# Design review: a minibinder for aspartate/glutamate leucyltransferase

The target is an aspartate/glutamate leucyltransferase from Alphaproteobacteria, possibly a single domain of the enzyme.

Target sequence: MRHNPLHVGRFFFATPLLPCPYLPDRNERRVVSELVGRNANDHNSALTLAGYRRSHSIVYAPACPDCDACAALRIKVADFDWKRSWRRTMNANRDLTVTETGPTATSEQFELFAGYQSSRHAGGDMAKMNYFDYSSLVEDTPVDSYVTEFRDAGELVAVCLADRLRDGLSAVYSFFDPGGGRRSLGTLMILRLVEQAQARKLDHVYLGFWISGCAKMSYKSRFRPIETFTPEGWRLR

Starting design, a 72-residue minibinder: MKRKVKAGPLFPDLEMEVDDDKLVVYFREGDEEVILYPPPGVSDEEILRKFRRFLELTAKLFPVLKKFKIKQ

Co-folded model of the target and the binder:
């Protein structure tokens, strides 16, 4: 039976309609709830199963009135297809030191974040964030979050913020040295999440939302097998 | 049954409409609308407090919500 969090003593808000930032001539709306209290971890796990994503102390999911293109996406870890290109990416990065820490922001992380944002998303809202805004993104979490740092001979080259869930790991936000092209650092971080989940015998790696018809997000569907969240539950894609 | 509720002096331009049968509350100001889905058994005062909290938490993520005016 699928858990339905709508009546577990919680408030849910639907935002006003806005033009969709991803698909032309569409309107977007989000349903939002606050993660608060001693049960925040359990609620984050339940709401992620129900197609929500976390940012700071809130979770949100699509509630677009005339569009079903946007869906939560997860990788099925037990059946993950370690194809040749994925194994090549892992082997090419064996020289990186990978460490897990608590959800603690550092100025070194912020310098990498700022470089990533200016290179890939210049003019966007995140490109305008100062260190305090960045530290809030990482540290203002009411749930079991962690940071994975990737270092090349001591130099920080990639960071992934993730949540530990009952059934898996959820990628909340990630960024990397845009000059590390041969390393495929964006791909590497997803592969490492799968590896972390396998080591913990977890079922899923959640990658936020996938939007059919949006080329920017098409890379997420390459990490097979995947499921997307539908009104009838999670379905293989 | 739908009913209109006075939102009080902190929200001078806000319309609040409660549908007790559907457990839904509509907050409207100008052309903008936020819909709240409360749990059963909460007071109108708690609903307003949660609406204020919602605006505070989400203004950076959803800038359109800054159009709702809270009197300082």
């Amino acid at each position: 039976m699928r858990h339905n969090p709508l009546h577990v003593g919680r408030f849910f808000f639907a935002t006003p309609l806005l033009p969709c930032p991803y698909l032309p001539d569409r309107n977007e709306r989000r349903v939002v709830s606050e993660l608060v209290g001693r049960n925040a971890n359990d609620h984050n796990s339940a709401l992620t199963l129900a197609g929500y994503r976390r940012s700071h102390s809130i979770v949100y999911a699509p509630a677009c009135p005339d569009c079903d293109a946007c869906a939560a996406l997860r990788i099925k870890v037990a059946d993950f297809d370690w194809k040749r290109s994925w194994r090549r990416t892992m082997n090419a990065n064996r020289d990186l030191t990978v460490t897990e820490t608590g959800p603690t922001a550092t100025s070194e992380q912020f310098e990498l974040f700022a470089g990533y944002q200016s290179s890939r998303h210049a003019g966007g809202d995140m490109a305008k964030m100062n260190y305090f805004d960045y530290s809030s993104l990482v540290e203002d979490t009411p749930v079991d979050s962690y940071v994975t740092e990737f270092r090349d001979a001591g130099e920080l080259v990639a960071v992934c913020l993730a949540d530990r869930l009952r059934d898996g790991l959820s990628a909340v936000y990630s960024f990397f040295d845009p000059g590390g092209g041969r390393r495929s650092l964006g791909t590497l971080m997803i592969l490492r999440l799968v590896e972390q989940a396998q080591a913990r015998k977890l079922d899923h790696v959640y990658l936020g939302f996938w939007i059919s018809g949006c080329a920017k997000m098409s890379y997420k569907s390459r990490f097979r097998p995947i499921e997307t969240f539908t009104p009838e539950g999670w379905r293989l894609r | 049954m739908k009913r209109k509720v006075k939102a009080g002096p902190l929200f001078p331009d806000l319309e609040m409409e409660v549908d007790d049968d559907k457990l839904v509350v509509y907050f409207r100001e100008g052309d903008e609308e936020v819909i709240l889905y409360p749990p059963p058994g909460v007071s109108d005062e708690e609903i307003l407090r949660k609406f204020r909290r919602f605006l505070e938490l989400t203004a950076k993520l959803f800038p359109v919500l800054k159009k709702f005016k809270i009197k300082q």

The site centres on an exposed target strand, Phe12 to Ala14, flanked by Phe11 and Pro16 in loops. Neighbouring target strands contribute Val32, Glu34 and Ile58. The binder's third strand pairs with the exposed strand through backbone hydrogen bonds, its first helix lies across the adjoining side chains, and its second helix covers target Pro16.

All structures and changes in binding described here are computational predictions, with no laboratory measurement behind them. Each mutant is made from and compared with the template, meaning the best design so far.

## 1. Lys50→Met

Binder Lys50, in the first helix, rests against target Phe11. Replacing it with methionine is predicted to destabilize the complex severely, so the starting design remains the template.

The mutant has no reliable binding pose from which to read contacts. Methionine keeps a long nonpolar chain but lacks the charged tip, which suggests that lysine supplies something beyond packing.

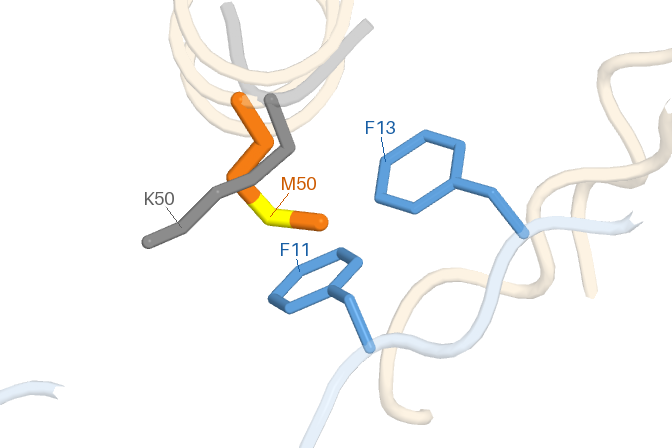
Lys50→Met laid onto the template's pose, with the old side chain in gray, the new one in orange, and target Phe11 and Phe13 in blue. Dashes in these pictures mark polar contacts in a single prediction; a bond that most other predictions lack is treated as absent in the text.

## 2. Pro38→Ser

Pro38 ends the binder's third strand and also touches target Phe11. Serine here is predicted to stabilize the complex, and this mutant becomes the template.

Ser38 keeps the Phe11 contact. Elsewhere, binder Val34 and Phe51 gain contact with target Phe13 and binder Glu32 reaches target Pro16, while binder Glu46 loosens from Phe11. Removing proline's backbone constraint may let the paired strand settle more closely along the target.

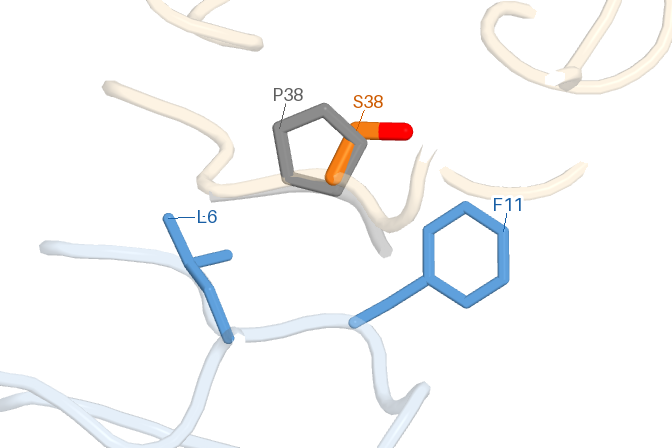
Pro38→Ser beside target Leu6 and Phe11.

## 3. Lys50→Tyr/Leu61→Tyr

In the binder's first helix, Lys50 contacts target Phe11 and Leu61 contacts target Ile58. Together, the tyrosines are predicted to destabilize the complex greatly, and neither is kept.

No dependable pose emerges. Two bulky rings may be hard to fit between helix and target, but their separate effects are unknown.

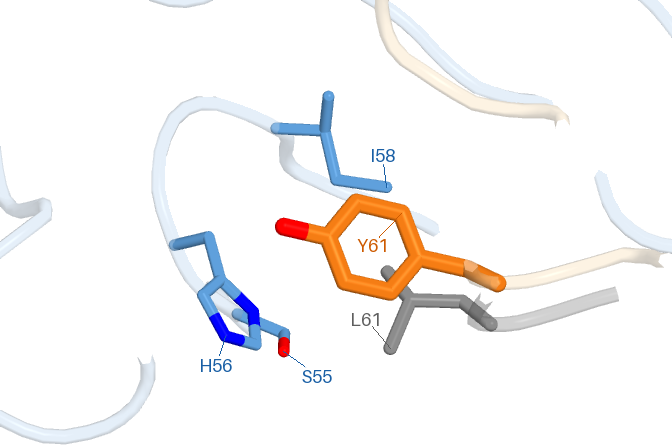
Leu61→Tyr with target Ser55, His56 and Ile58.

## 4. Phe51→Val/Leu65→Met

Binder Phe51, in the first helix, lies against target Phe13, while Leu65, in the second, meets target Pro16. The prediction is a strongly destabilized complex, and the template stands.

Val51 makes no consistent target contact, whereas Met65 reaches both Phe13 and Pro16. Binder Phe54 gains target Phe11 and Ser33, and binder Thr58 shifts from target Ile58 to Phe13. Binder Glu32 and Phe62 lose target Pro16 and Thr15, respectively. The hydrophobic face appears to repack into a poorer fit, for which either substitution could be responsible.

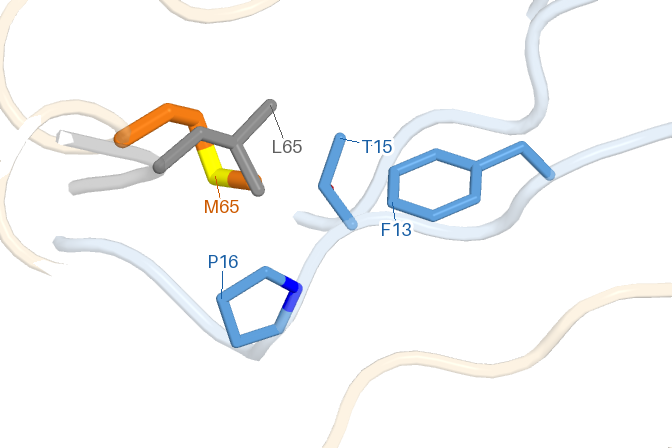
Leu65→Met near target Phe13, Thr15 and Pro16.

## 5. Glu32→Lys/Glu56→Arg

Glu32, on the binder's third strand, touches target Pro16; Glu56, in its first helix, has no regular partner on the target. The pair of charge reversals is predicted to stabilize the complex, and both enter the template.

Lys32 only grazes Pro16, and Arg56 remains without a partner. Binder Leu61 gains target Tyr60, while binder Phe51 loses target Phe13. These contacts do not clearly explain the gain. A more positive binder may suit the site's acidic residues, such as target Glu34 and Asp133, but neither substitution can be credited alone.

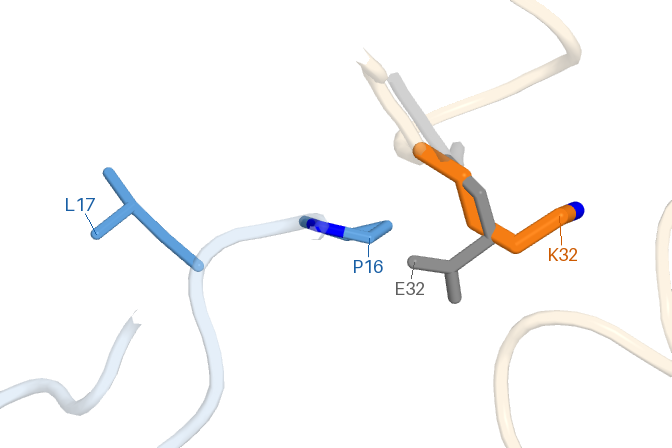
Glu32→Lys next to target Pro16 and Leu17.

## 6. Lys22→Glu/Leu65→Phe

Binder Lys22 occupies a loop with no lasting target contact, and binder Leu65 sits on target Pro16. This mutant is predicted to destabilize the complex markedly and is set aside.

Glu22 forms a backbone hydrogen bond to target Arg2. Phe65 touches target Thr15 as well as Pro16, while binder Phe62 loses Thr15. The same loss accompanies Met65 in mutant 4, hinting that leucine fits better beside Phe62, although both mutants carry a second substitution.

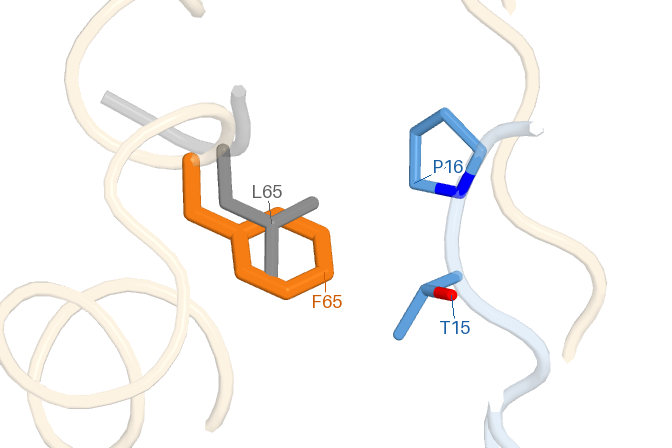
Leu65→Phe with target Thr15 and Pro16.

## 7. Asp13→Gly

Asp13 lies in a binder loop and does not consistently touch the target. Glycine is predicted to destabilize the complex sharply, so aspartate stays.

Gly13 likewise has no steady partner, and the contacts offer no explanation. Glycine might loosen a loop that supports the binder's fold.

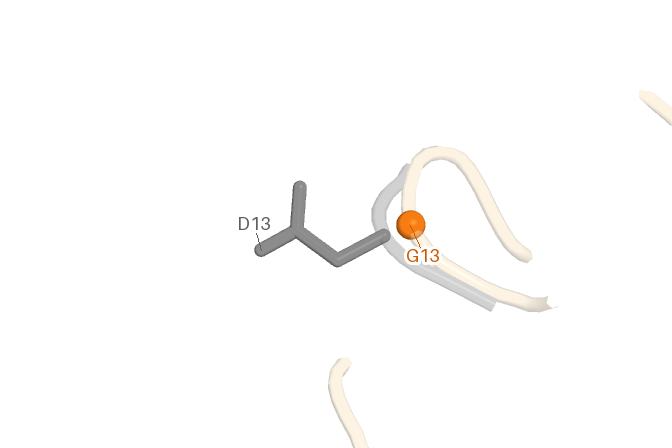
Asp13→Gly, with no target residue close enough to draw.

## 8. Lys50→Tyr/Leu61→Ser

Binder Lys50 leans on target Phe11, and binder Leu61 now lies among target Ser55, Ile58 and Tyr60. A large destabilization of the complex is predicted, leaving the template unchanged.

Tyr50 retains Phe11, and binder Lys32 closes onto target Pro16, but Ser61 merely brushes target Ser55, His56 and Ile58. Losing leucine's nonpolar bulk is a plausible cost. However, mutants 1 and 3 also replace Lys50 and fare badly, so position 61 cannot take the blame alone.

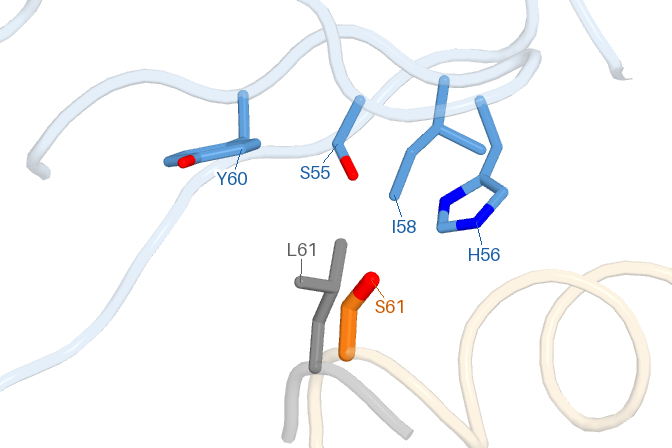
Leu61→Ser facing target Ser55, His56, Ile58 and Tyr60.

## 9. Glu33→Asp/Glu46→Asp

Glu33, on the binder's third strand, lightly touches target Ala14, Thr15 and Pro16, while Glu46, in its first helix, skims target Phe11. Shortening both is predicted to destabilize the complex substantially, and the glutamates are retained.

Asp33 keeps those light contacts and adds one with target Arg29. Asp46 loses Phe11, and binder Leu61 loses target Tyr60. Since charge is conserved, the cost may come from aspartate's shorter reach or its generally poorer fit in strands and helices.

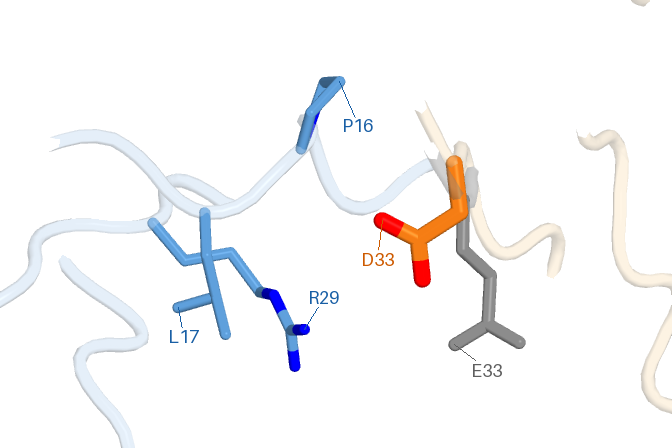
Glu33→Asp near target Pro16, Leu17 and Arg29.

## 10. Lys6→Asp

Binder Lys6 is a loop residue with no persistent target contact. The substitution is predicted to leave the stability of the complex about the same, and it is not carried forward.

Asp6 also stays clear of the target. Tolerance of this reversal suggests that any benefit of positive charge depends on its location.

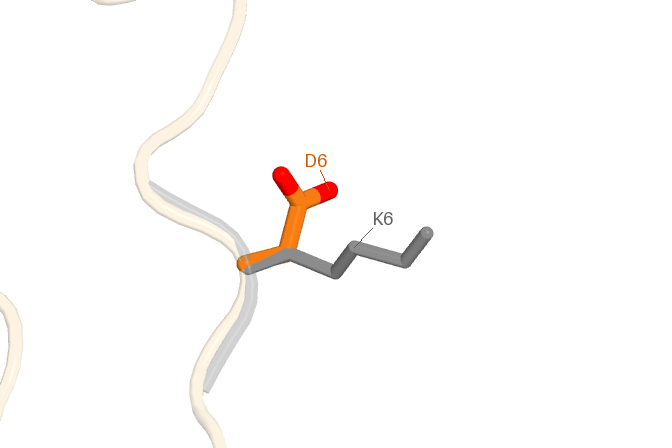
Lys6→Asp, with no target residue within drawing range.

## 11. Thr58→Ser

Thr58, in the binder's first helix, sits against target Ile58. Serine is predicted to stabilize the complex and joins the template.

Ser58 makes only glancing contact with target Val32 and Ile58, and binder Leu61 also loses its packing against Ile58. In exchange, binder Phe51 regains target Phe13, and binder Lys32 and Phe68 settle onto target Pro16. Removing a methyl group may allow the binder to seat better over these two residues.

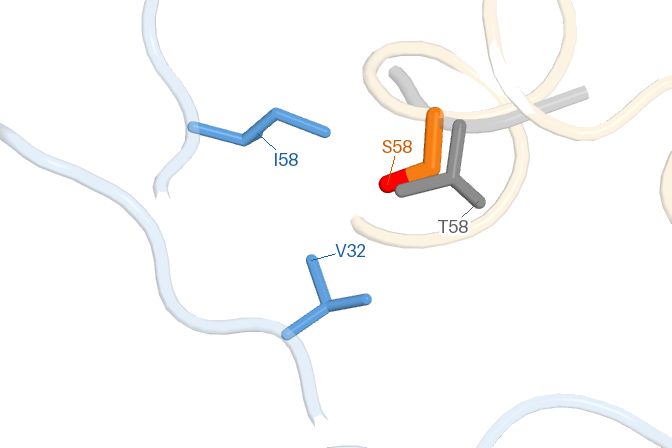
Thr58→Ser opposite target Val32 and Ile58.

## 12. Tyr37→Trp

Tyr37, on the binder's third strand, lies against target Phe12 and shares a backbone hydrogen bond with it. With tryptophan, the predicted stability of the complex is essentially unchanged, and the template keeps tyrosine.

Trp37 preserves both interactions and also reaches target Met1 and Ala14. The extra surface brings no evident benefit, perhaps because tyrosine already provides the packing that matters.

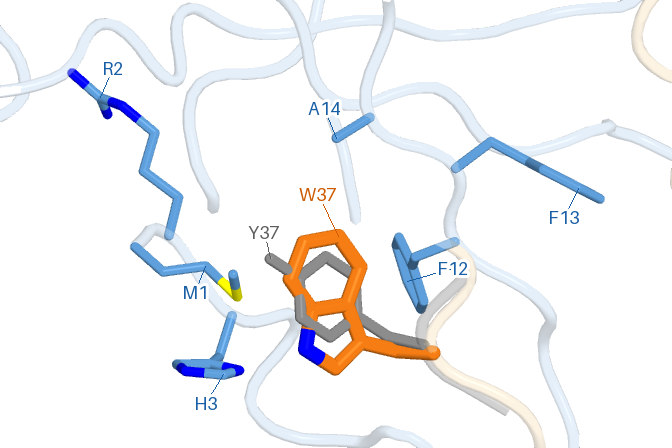
Tyr37→Trp with target Met1, Arg2, His3, Phe12, Phe13 and Ala14.

## 13. Pro39→Lys

Binder Pro39, in the loop after the third strand, nestles against target Gly9, Arg10 and Phe11. Lysine is predicted to destabilize the complex and is not adopted.

Lys39 keeps Gly9 and Phe11 but loses Arg10. Proline's compact, rigid ring probably suits this loop better than a flexible chain bringing positive charge near an arginine.

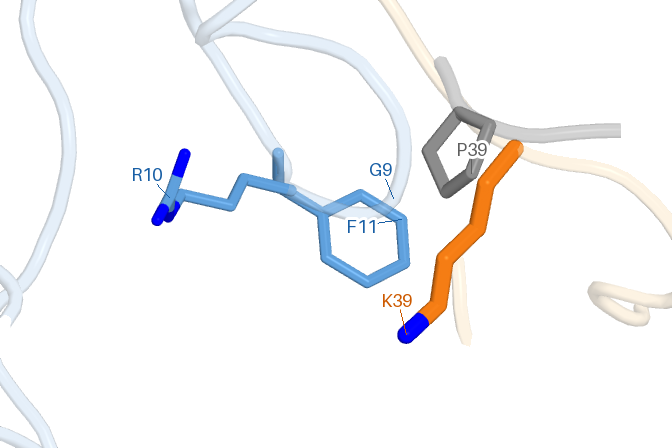
Pro39→Lys alongside target Gly9, Arg10 and Phe11.

## 14. Tyr37→Glu/Phe54→Gly

Binder Tyr37 pairs with and rests on target Phe12, while Phe54, in the binder's first helix, covers target Phe13 and Val32. The double substitution is predicted to destabilize the complex heavily, so both aromatic residues stay.

The mutant cannot be placed on the target with confidence. Likely causes are the loss of aromatic packing and a helix weakened by glycine, though the two substitutions' contributions cannot be separated.

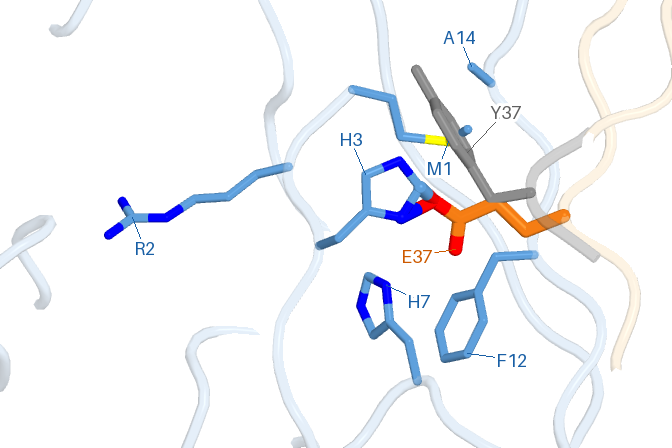
Tyr37→Glu with target Met1, Arg2, His3, His7, Phe12 and Ala14.

## 15. Leu57→Ile

Leu57, in the binder's first helix, contacts target Glu34 and Ile58. Isoleucine is predicted neither to stabilize nor to destabilize the complex appreciably, and leucine remains.

Ile57 touches the same residues, suggesting that either aliphatic shape fills this space adequately.

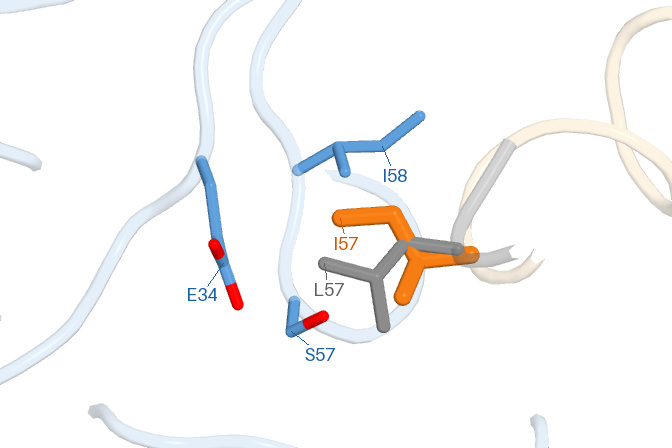
Leu57→Ile near target Glu34, Ser57 and Ile58.

## The resulting design

The best design is mutant 11, which carries Glu32→Lys/Pro38→Ser/Glu56→Arg/Thr58→Ser. Together these substitutions are predicted to stabilize the complex greatly relative to the start. The interface is modelled with confidence and includes a salt bridge from binder Lys60 to target Asp133.

Final sequence: MKRKVKAGPLFPDLEMEVDDDKLVVYFREGDKEVILYSPPGVSDEEILRKFRRFLRLSAKLFPVLKKFKIKQ

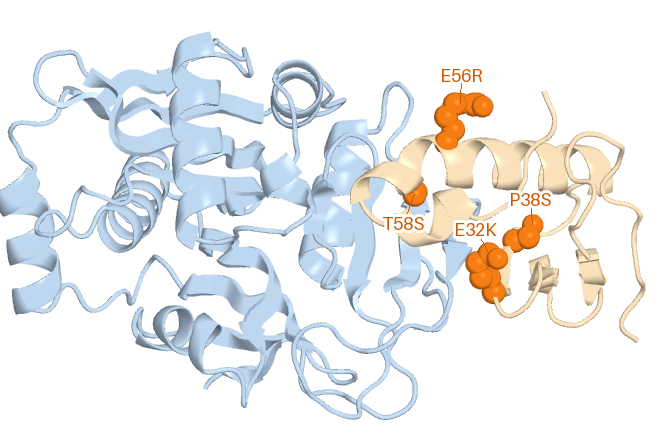
The whole final complex, with the target in pale blue, the binder in pale orange, and side chains that differ from the start as orange spheres.

## What this target wants from a binder

The predictions favor a paired strand surrounded by hydrophobic packing. The backbones of binder Ile35 and Tyr37 bond to target Ala14 and Phe12, and tyrosine or tryptophan serves at binder position 37. Target Phe11 is covered by binder Leu36, Pro39, Val42 and Lys50, and target Phe13 by binder Val34, Leu36, Phe51 and Phe54. Binder Lys32, Val34, Val64, Leu65 and Phe68 enclose target Pro16.

Along the binder's first helix, the favored pattern is lysine at 50, phenylalanine at 51 and 54, leucine or isoleucine at 57, a small serine at 58 and leucine at 61, followed by Phe62 in the loop. Binder Arg53 and Lys60 pair with target Glu34 and Asp133, though no mutant tests these bridges. The predictions also prefer serine to proline at binder position 38, and basic residues at 32 and 56 taken together.

They disfavor replacing binder Lys50 or Pro39, and putting glycine at Asp13 despite its lack of steady target contact. On the less specific evidence of double mutants, they also disfavor stripping the binder's interface aromatics, replacing Leu61 or Leu65, and shortening Glu33 and Glu46.